The target was DCP02_04320, a UPF0251 family protein from Actinomycetota. Its site was built from helices and nearby loops, where hydrophobic side chains lay among charged and polar ones.

Target sequence: MVKPRKKRNVLYPPWMHYFKPHGHRPFEPGDEVILTIDEYESIRLADHENMKQEEASKKMNISRPTFTRLVSGARKKIADAMVNGKTIKIEGGSYVFLRNRLVCMSCGNIWDIGGRKKVEYSCPACNSHNIDDIGRRFGRGRPRGRGHGRNPGMPGR

The starting design was a 76-residue minibinder: STYRVPGTDLELTPEQLGAAVVAAMGGSEENALRLLRRRAEDDDDDNPFKGFSEEQLRAAAKAGWDLFQRHFRRYS

Co-folded model of the target and the binder:
Amino acid sequence: MVKPRKKRNVLYPPWMHYFKPHGHRPFEPGDEVILTIDEYESIRLADHENMKQEEASKKMNISRPTFTRLVSGARKKIADAMVNGKTIKIEGGSYVFLRNRLVCMSCGNIWDIGGRKKVEYSCPACNSHNIDDIGRRFGRGRPRGRGHGRNPGMPGR
Amino acid sequence: STYRVPGTDLELTPEQLGAAVVAAMGGSEENALRLLRRRAEDDDDDNPFKGFSEEQLRAAAKAGWDLFQRHFRRYS
Repeated sequence: MVKPRKKRNVLYPPWMHYFKPHGHRPFEPGDEVILTIDEYESIRLADHENMKQEEASKKMNISRPTFTRLVSGARKKIADAMVNGKTIKIEGGSYVFLRNRLVCMSCGNIWDIGGRKKVEYSCPACNSHNIDDIGRRFGRGRPRGRGHGRNPGMPGR
Repeated sequence: STYRVPGTDLELTPEQLGAAVVAAMGGSEENALRLLRRRAEDDDDDNPFKGFSEEQLRAAAKAGWDLFQRHFRRYS
């Protein structure tokens, strides 16, 4: 019987979901590494925020041993991408975003909307309705795969 | 497999190299070194840099910075 996987807390959606190496050829087999969103959060807390693993695991609402496995895997994926010139794609995993941020495409203002789900949004700086929802980039569209049909992660549409 | 830091005898595991690269994303070799030093001071078994000397930390920070620059930034 498969146990339900506990969702991992991720503070904010990542700003970007692709990191491409400079000068990389357009088409190479195995040229992409998938860093899951919970893996991304683990390295953000450990290696960017310099947070001790006990505290970081509590923020992600997971055990310390689970955090250790996540961060170890994430580090290995980063190393592989850097050594072998692979693209890093951030997608998938077991996660929930605790907060979200929006970007005004008219004036560039960025603001935190917390965990709100259904709010009509206008830019607090300029009142534009041309708003990009950072969190929507990662979990609300159709699944996509690398170079495969329409499921998951290959949207020819 | 391990990554040998150019010009040194230091070999980094994939986990060590990945951590060094993430530290370098802060924008400088010196900032990467500062982050790795702080991490190495943690006497936690989960610390990928446990037991590293200052020379080894400098080499790791340089490796992370050099790889990050070569693969994600353009030089002009």

All structures and outcomes here were computed rather than measured, so binding means a model's prediction of how good the interface is. Each trial edited the best design so far, called the reference, and was compared with it.

## Trial 1: Loop position 46

The first edit was D to S at position 46, in a binder loop. The aspartate lay against the target's Q53, formed a salt bridge with its R64 and hydrogen-bonded to its T68.

Predicted binding was reduced, and the starting design stayed. The variant could not be placed reliably on the target, but losing the charge paired with R64 was a plausible cause.

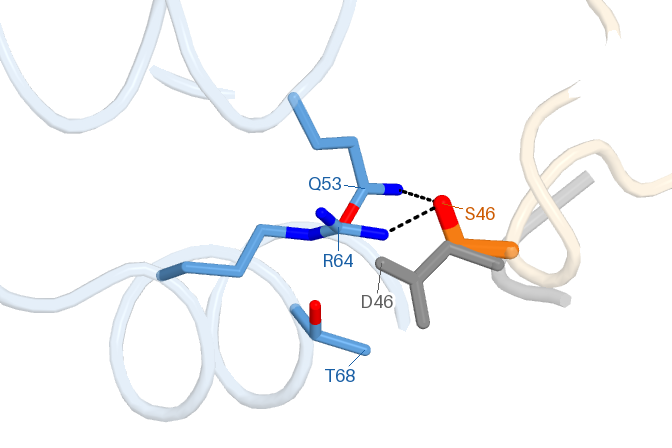
D to S at position 46, with the old side chain in gray, the new one in orange and target residues Q53, R64 and T68 in blue. The close-ups each come from a single predicted structure, whose polar contacts are dashed; a bond that most other predictions lack is treated as absent in the text.

## Trial 2: Position 14 in the first helix

P to M at position 14 replaced a proline that rested against the target's K76.

The modelled interface improved, and this design became the reference. Methionine kept the K76 contact and also reached the target's A79. Its long, flexible side chain probably covered nonpolar surface beyond the reach of the compact proline ring.

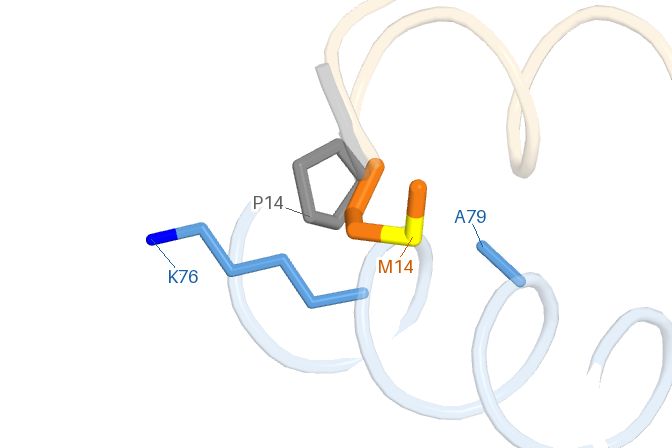
P to M at position 14, beside target residues K76 and A79.

## Trial 3: Position 39 in the second helix

Next came R to K at position 39. The arginine hydrogen-bonded to the target's N50 and A46 backbone, while sitting near the like charge of target R75.

The variant was expected to be a stronger binder, so K39 was carried forward. Lysine kept those bonds, packed against target D47 and N50, and formed a salt bridge with D47. R75 was still close, so the gain likely came from a better-placed positive charge more than from escaping repulsion.

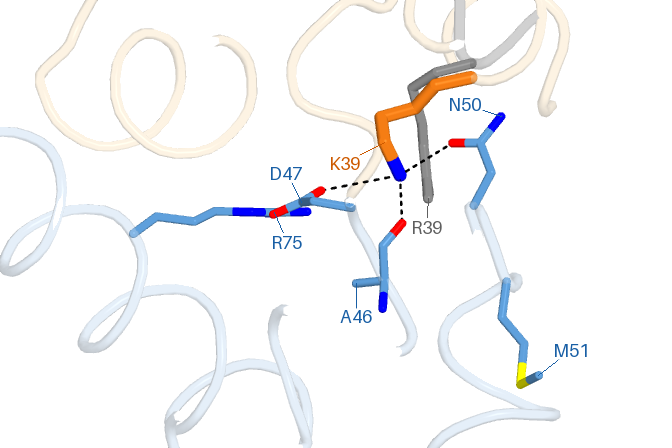
R to K at position 39, among target residues A46, D47, N50 and R75.

## Trial 4: Position 75 in the tail

Y to L at position 75 changed a loop residue that leaned on the target's H22.

Predicted binding was essentially unchanged, and the reference kept its tyrosine. Leucine found no lasting partner, and the hydrogen bond from binder D46 to target T68 also disappeared. Neither lost contact seemed to contribute much.

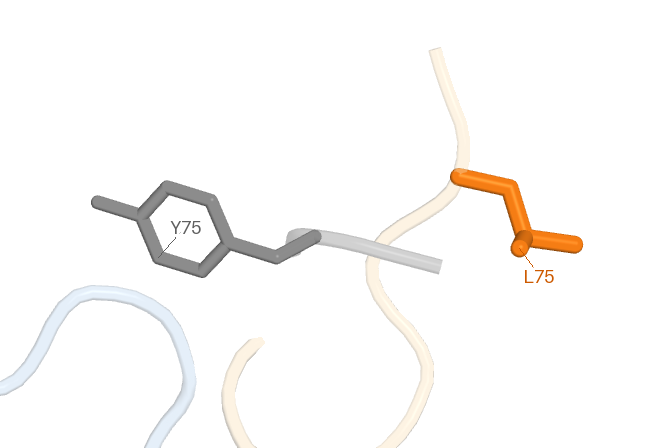
Y to L at position 75, with the old binder laid onto the new pose.

## Trial 5: Positions 15 and 17

This trial combined E to D at position 15 with L to F at position 17, both in the first helix. E15 packed against the target's S72 and R75, with a hydrogen bond to the former and a salt bridge to the latter. L17 touched target A79.

The modelled interface deteriorated sharply, leaving no dependable binding arrangement, and both edits were dropped. Aspartate may have been too short for glutamate's partners, or phenylalanine too bulky against A79. The trial could not separate these effects.

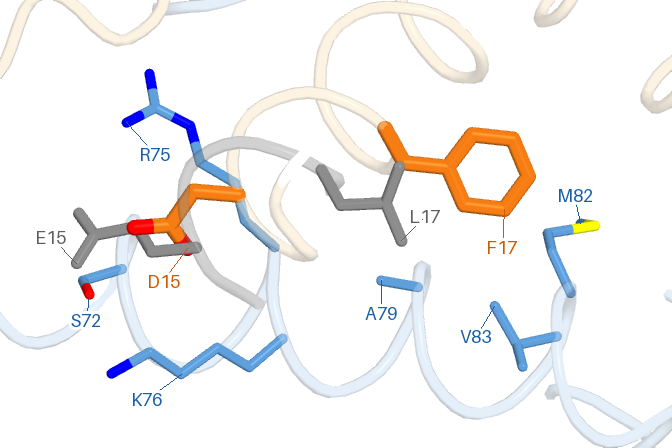
E to D at position 15 and L to F at position 17, near target residues S72, R75 and A79.

## Trial 6: Position 71 in the third helix

The edit was H to I at position 71. Histidine nestled against the target's P21 and M82, and its backbone hydrogen-bonded to that of target H22.

This design was expected to be a much weaker binder and was set aside. Isoleucine made the same contacts, so they did not explain the result. Possibly a nonpolar side chain branching close to the backbone suited this spot poorly.

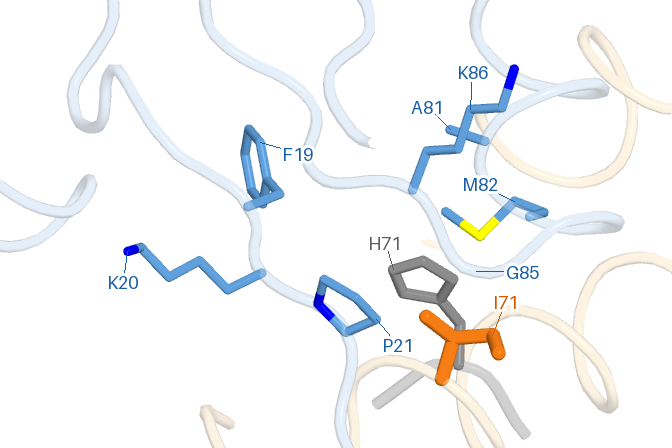
H to I at position 71, with target residues including P21, M82 and G85.

## Trial 7: Position 69 in the third helix

Q to S at position 69 shortened a residue that had no consistent contact with the target.

The modelled interface was about as good as before, and the reference stood. Serine did not engage the target either. The bond from binder D46 to target T68 vanished again, with little apparent cost.

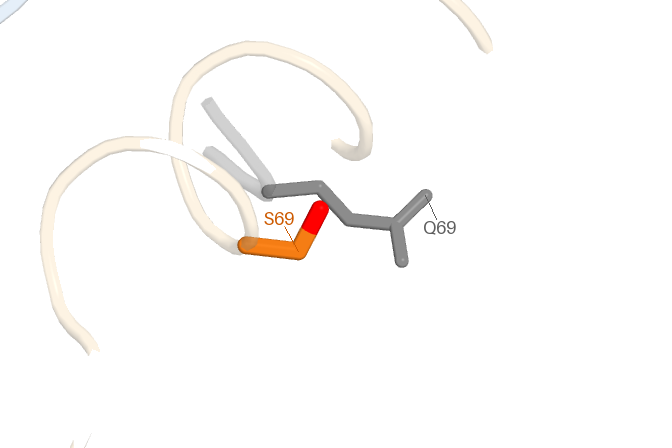
Q to S at position 69 of the binder.

## Trial 8: Positions 35 and 71

L to K at position 35, in the second helix, came together with H to N at position 71. L35 packed against the target's N50 and hydrogen-bonded to it through its own backbone. H71 touched target P21 and M82 and shared a backbone hydrogen bond with H22.

Predicted binding improved, and both edits entered the reference. K35 lost the packing against N50 but kept the bond, and added a hydrogen bond to the backbone of target H48. N71 preserved histidine's contacts and gained a hydrogen bond to the M82 backbone. Both side chains can donate hydrogen bonds to backbone carbonyls, which may explain the gain, though neither edit was tested alone.

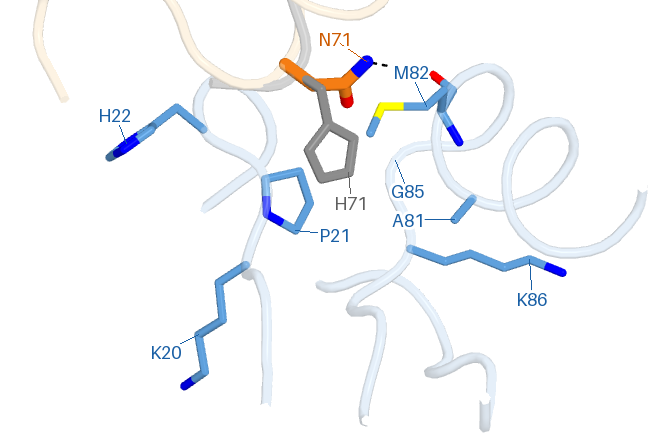
H to N at position 71, with target residues including P21, H22 and M82.

## Trial 9: Back to position 14

M to R at position 14 replaced the methionine lying across the target's K76 and A79.

Predicted binding fell steeply, so M14 stayed. No trustworthy placement of the binder emerged. Arginine probably brought an unwelcome positive charge next to K76 while giving up methionine's hydrophobic fit.

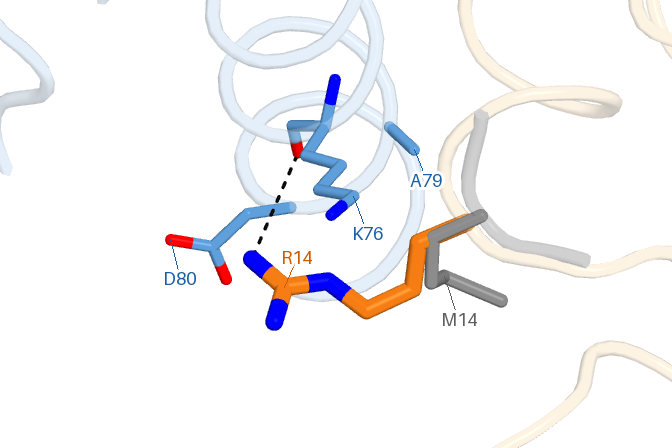
M to R at position 14, near target residues K76, A79 and D80.

## Trial 10: Position 17 alone

L to Y at position 17 put an aromatic ring where leucine met the target's A79.

The result was expected to be a far weaker binder, with no reliable docked structure, and was discarded. A rigid ring may not fit where the helices meet. That would also suit the phenylalanine result in trial 5, without showing that aspartate at position 15 was harmless.

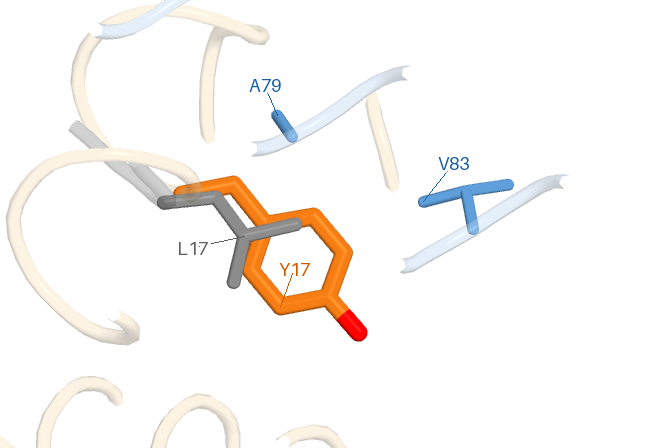
L to Y at position 17, beside target residues A79 and V83.

## Trial 11: Position 68 in the third helix

F to Y at position 68 added a hydroxyl to a ring that only grazed the target's M82.

Predicted binding held roughly steady, and the edit was not kept. Tyrosine made no persistent target contact, and binder N71 lost its packing against target P21. The hydroxyl apparently had nothing useful to reach.

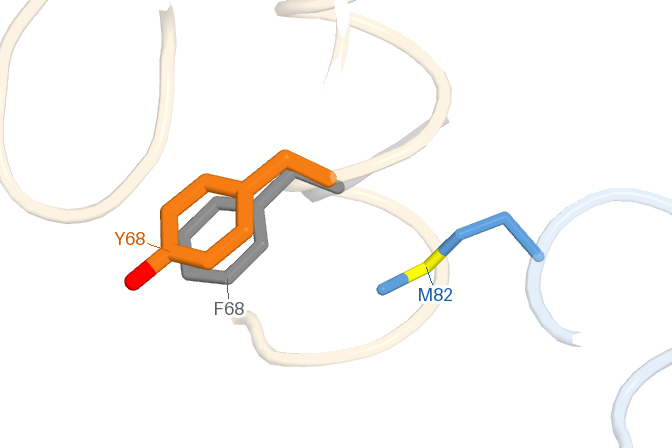
F to Y at position 68, near target residue M82.

## Trial 12: Position 22 in the first helix

The edit was V to Y at position 22. Valine sat among the target's I43, D47, H48 and I78.

The modelled interface deteriorated badly, and valine was retained. Tyrosine still touched I43, D47 and H48, but traded I78 for target R44, while binder K35 lost its bond to the H48 backbone. The ring was probably too large for valine's niche and disturbed the fit nearby.

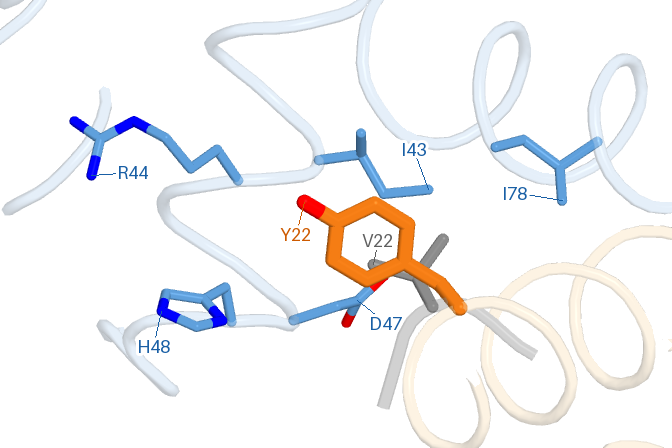
V to Y at position 22, among target residues I43, R44, D47, H48 and I78.

## Trial 13: Back to position 46

D to S at position 46 was tried on the updated reference. Here the aspartate's only steady partner was the target's T68, through packing and a hydrogen bond.

This time predicted binding was about the same, and D46 remained. Serine hydrogen-bonded to target Q53. Elsewhere, binder K35 gained packing against target N50, and binder K39 lost its packing against target D47. Unlike in trial 1, there was no salt bridge with target R64 to lose, which may be why the same edit was now tolerated.

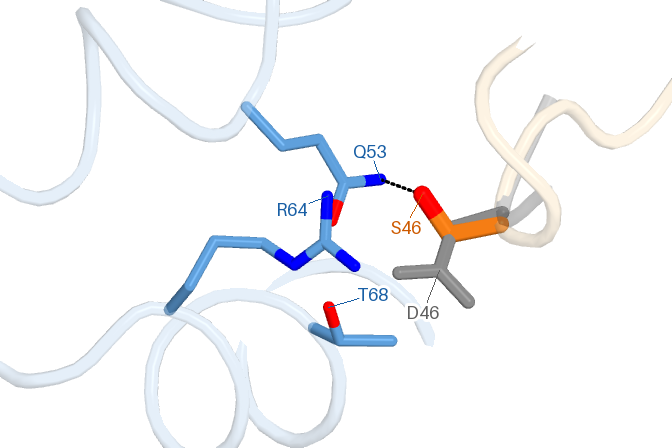
D to S at position 46, beside target residues Q53, R64 and T68.

## Trial 14: A ring at position 14

M to Y at position 14 again replaced the side chain covering the target's K76 and A79.

The modelled interface was neither clearly better nor worse, so methionine stayed. Tyrosine held both contacts and extended to target D80 and V83, yet touching more brought no evident benefit. The position seemed to accept large, uncharged side chains of different shapes.

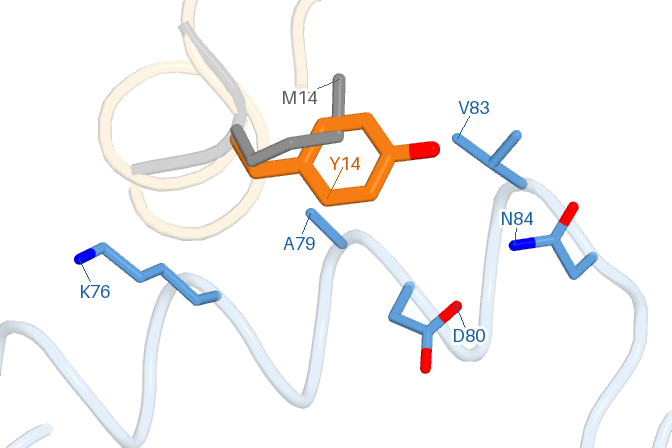
M to Y at position 14, with target residues K76, A79, D80 and V83.

## Trial 15: A charge at position 22

V to K at position 22 placed a long, positive side chain where valine contacted the target's I43, D47, H48 and I78.

Predicted binding was greatly reduced, and the reference stood. The variant's position on the target was uncertain. Although D47 offered an opposite charge, burying lysine beside the isoleucines likely cost too much. As with tyrosine, size may also have mattered.

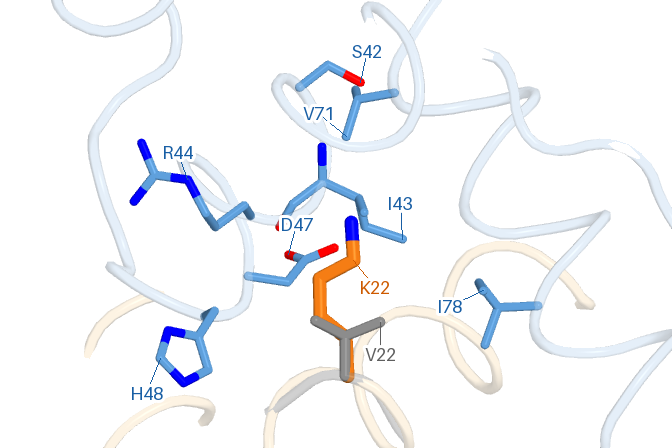
V to K at position 22, with the variant laid onto the earlier design's pose near target residues I43, D47, H48 and I78.

## Trial 16: Position 70 in the third helix

R to L at position 70 removed a charged side chain that just brushed the target's H22.

There was no appreciable change in predicted binding, and the edit was left out. Leucine had no stable target contact, suggesting a peripheral position. A salt bridge appeared between binder D42 and target K52 without a net gain.

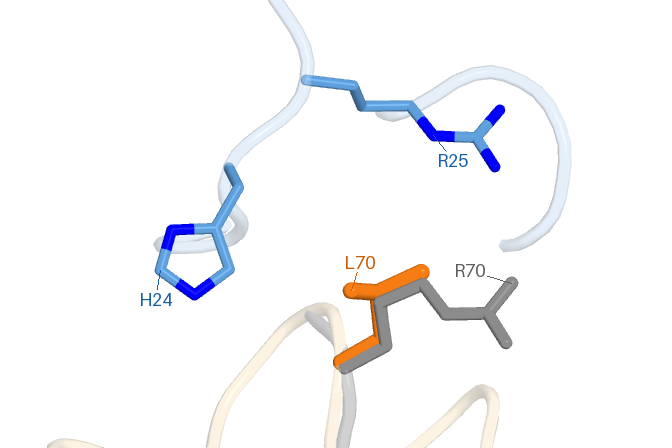
R to L at position 70, near target residues H24 and R25.

## The resulting design

The best design came from trial 8 and was expected to be a much stronger binder than the start. It carried P to M at position 14, L to K at position 35, R to K at position 39 and H to N at position 71.

Final sequence: STYRVPGTDLELTMEQLGAAVVAAMGGSEENALRKLRRKAEDDDDDNPFKGFSEEQLRAAAKAGWDLFQRNFRRYS

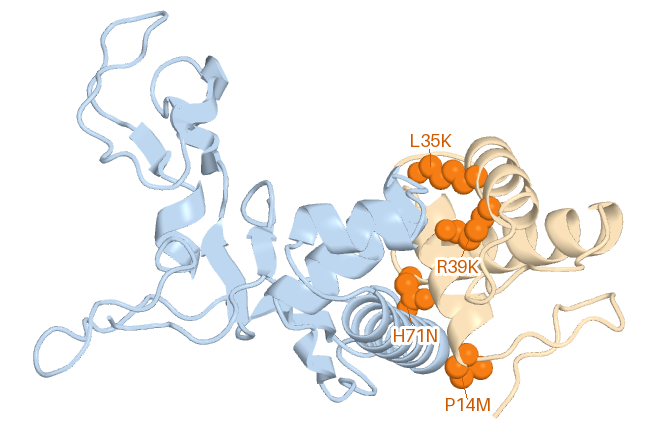
The final complex, with the target in pale blue, the binder in pale orange and side chains that differ from the start as orange spheres.

## What the target wants

The predictions favored a first helix with closely fitting hydrophobic side chains: small V22 against the target's I43 and I78, L17 against its A79, and a large, uncharged methionine or tyrosine at position 14 over its K76 and A79. Binder E15 paired with target S72 and R75, while binder V21 and F72 both met target M82, though none of these binder residues was tested individually.

Around that core, the predictions favored well-placed polar groups. Lysine at position 39 reached the target's D47, and lysine at 35 with asparagine at 71, favored as a pair, bonded to the target's backbone. Aspartate at 46 seemed to matter when it paired with target R64, while the edits at binder positions 68, 69, 70 and 75 made little difference.

The choices to avoid, by these predictions, were arginine at 14, tyrosine at 17, aspartate at 15 combined with phenylalanine at 17, tyrosine or lysine at 22, and isoleucine at 71.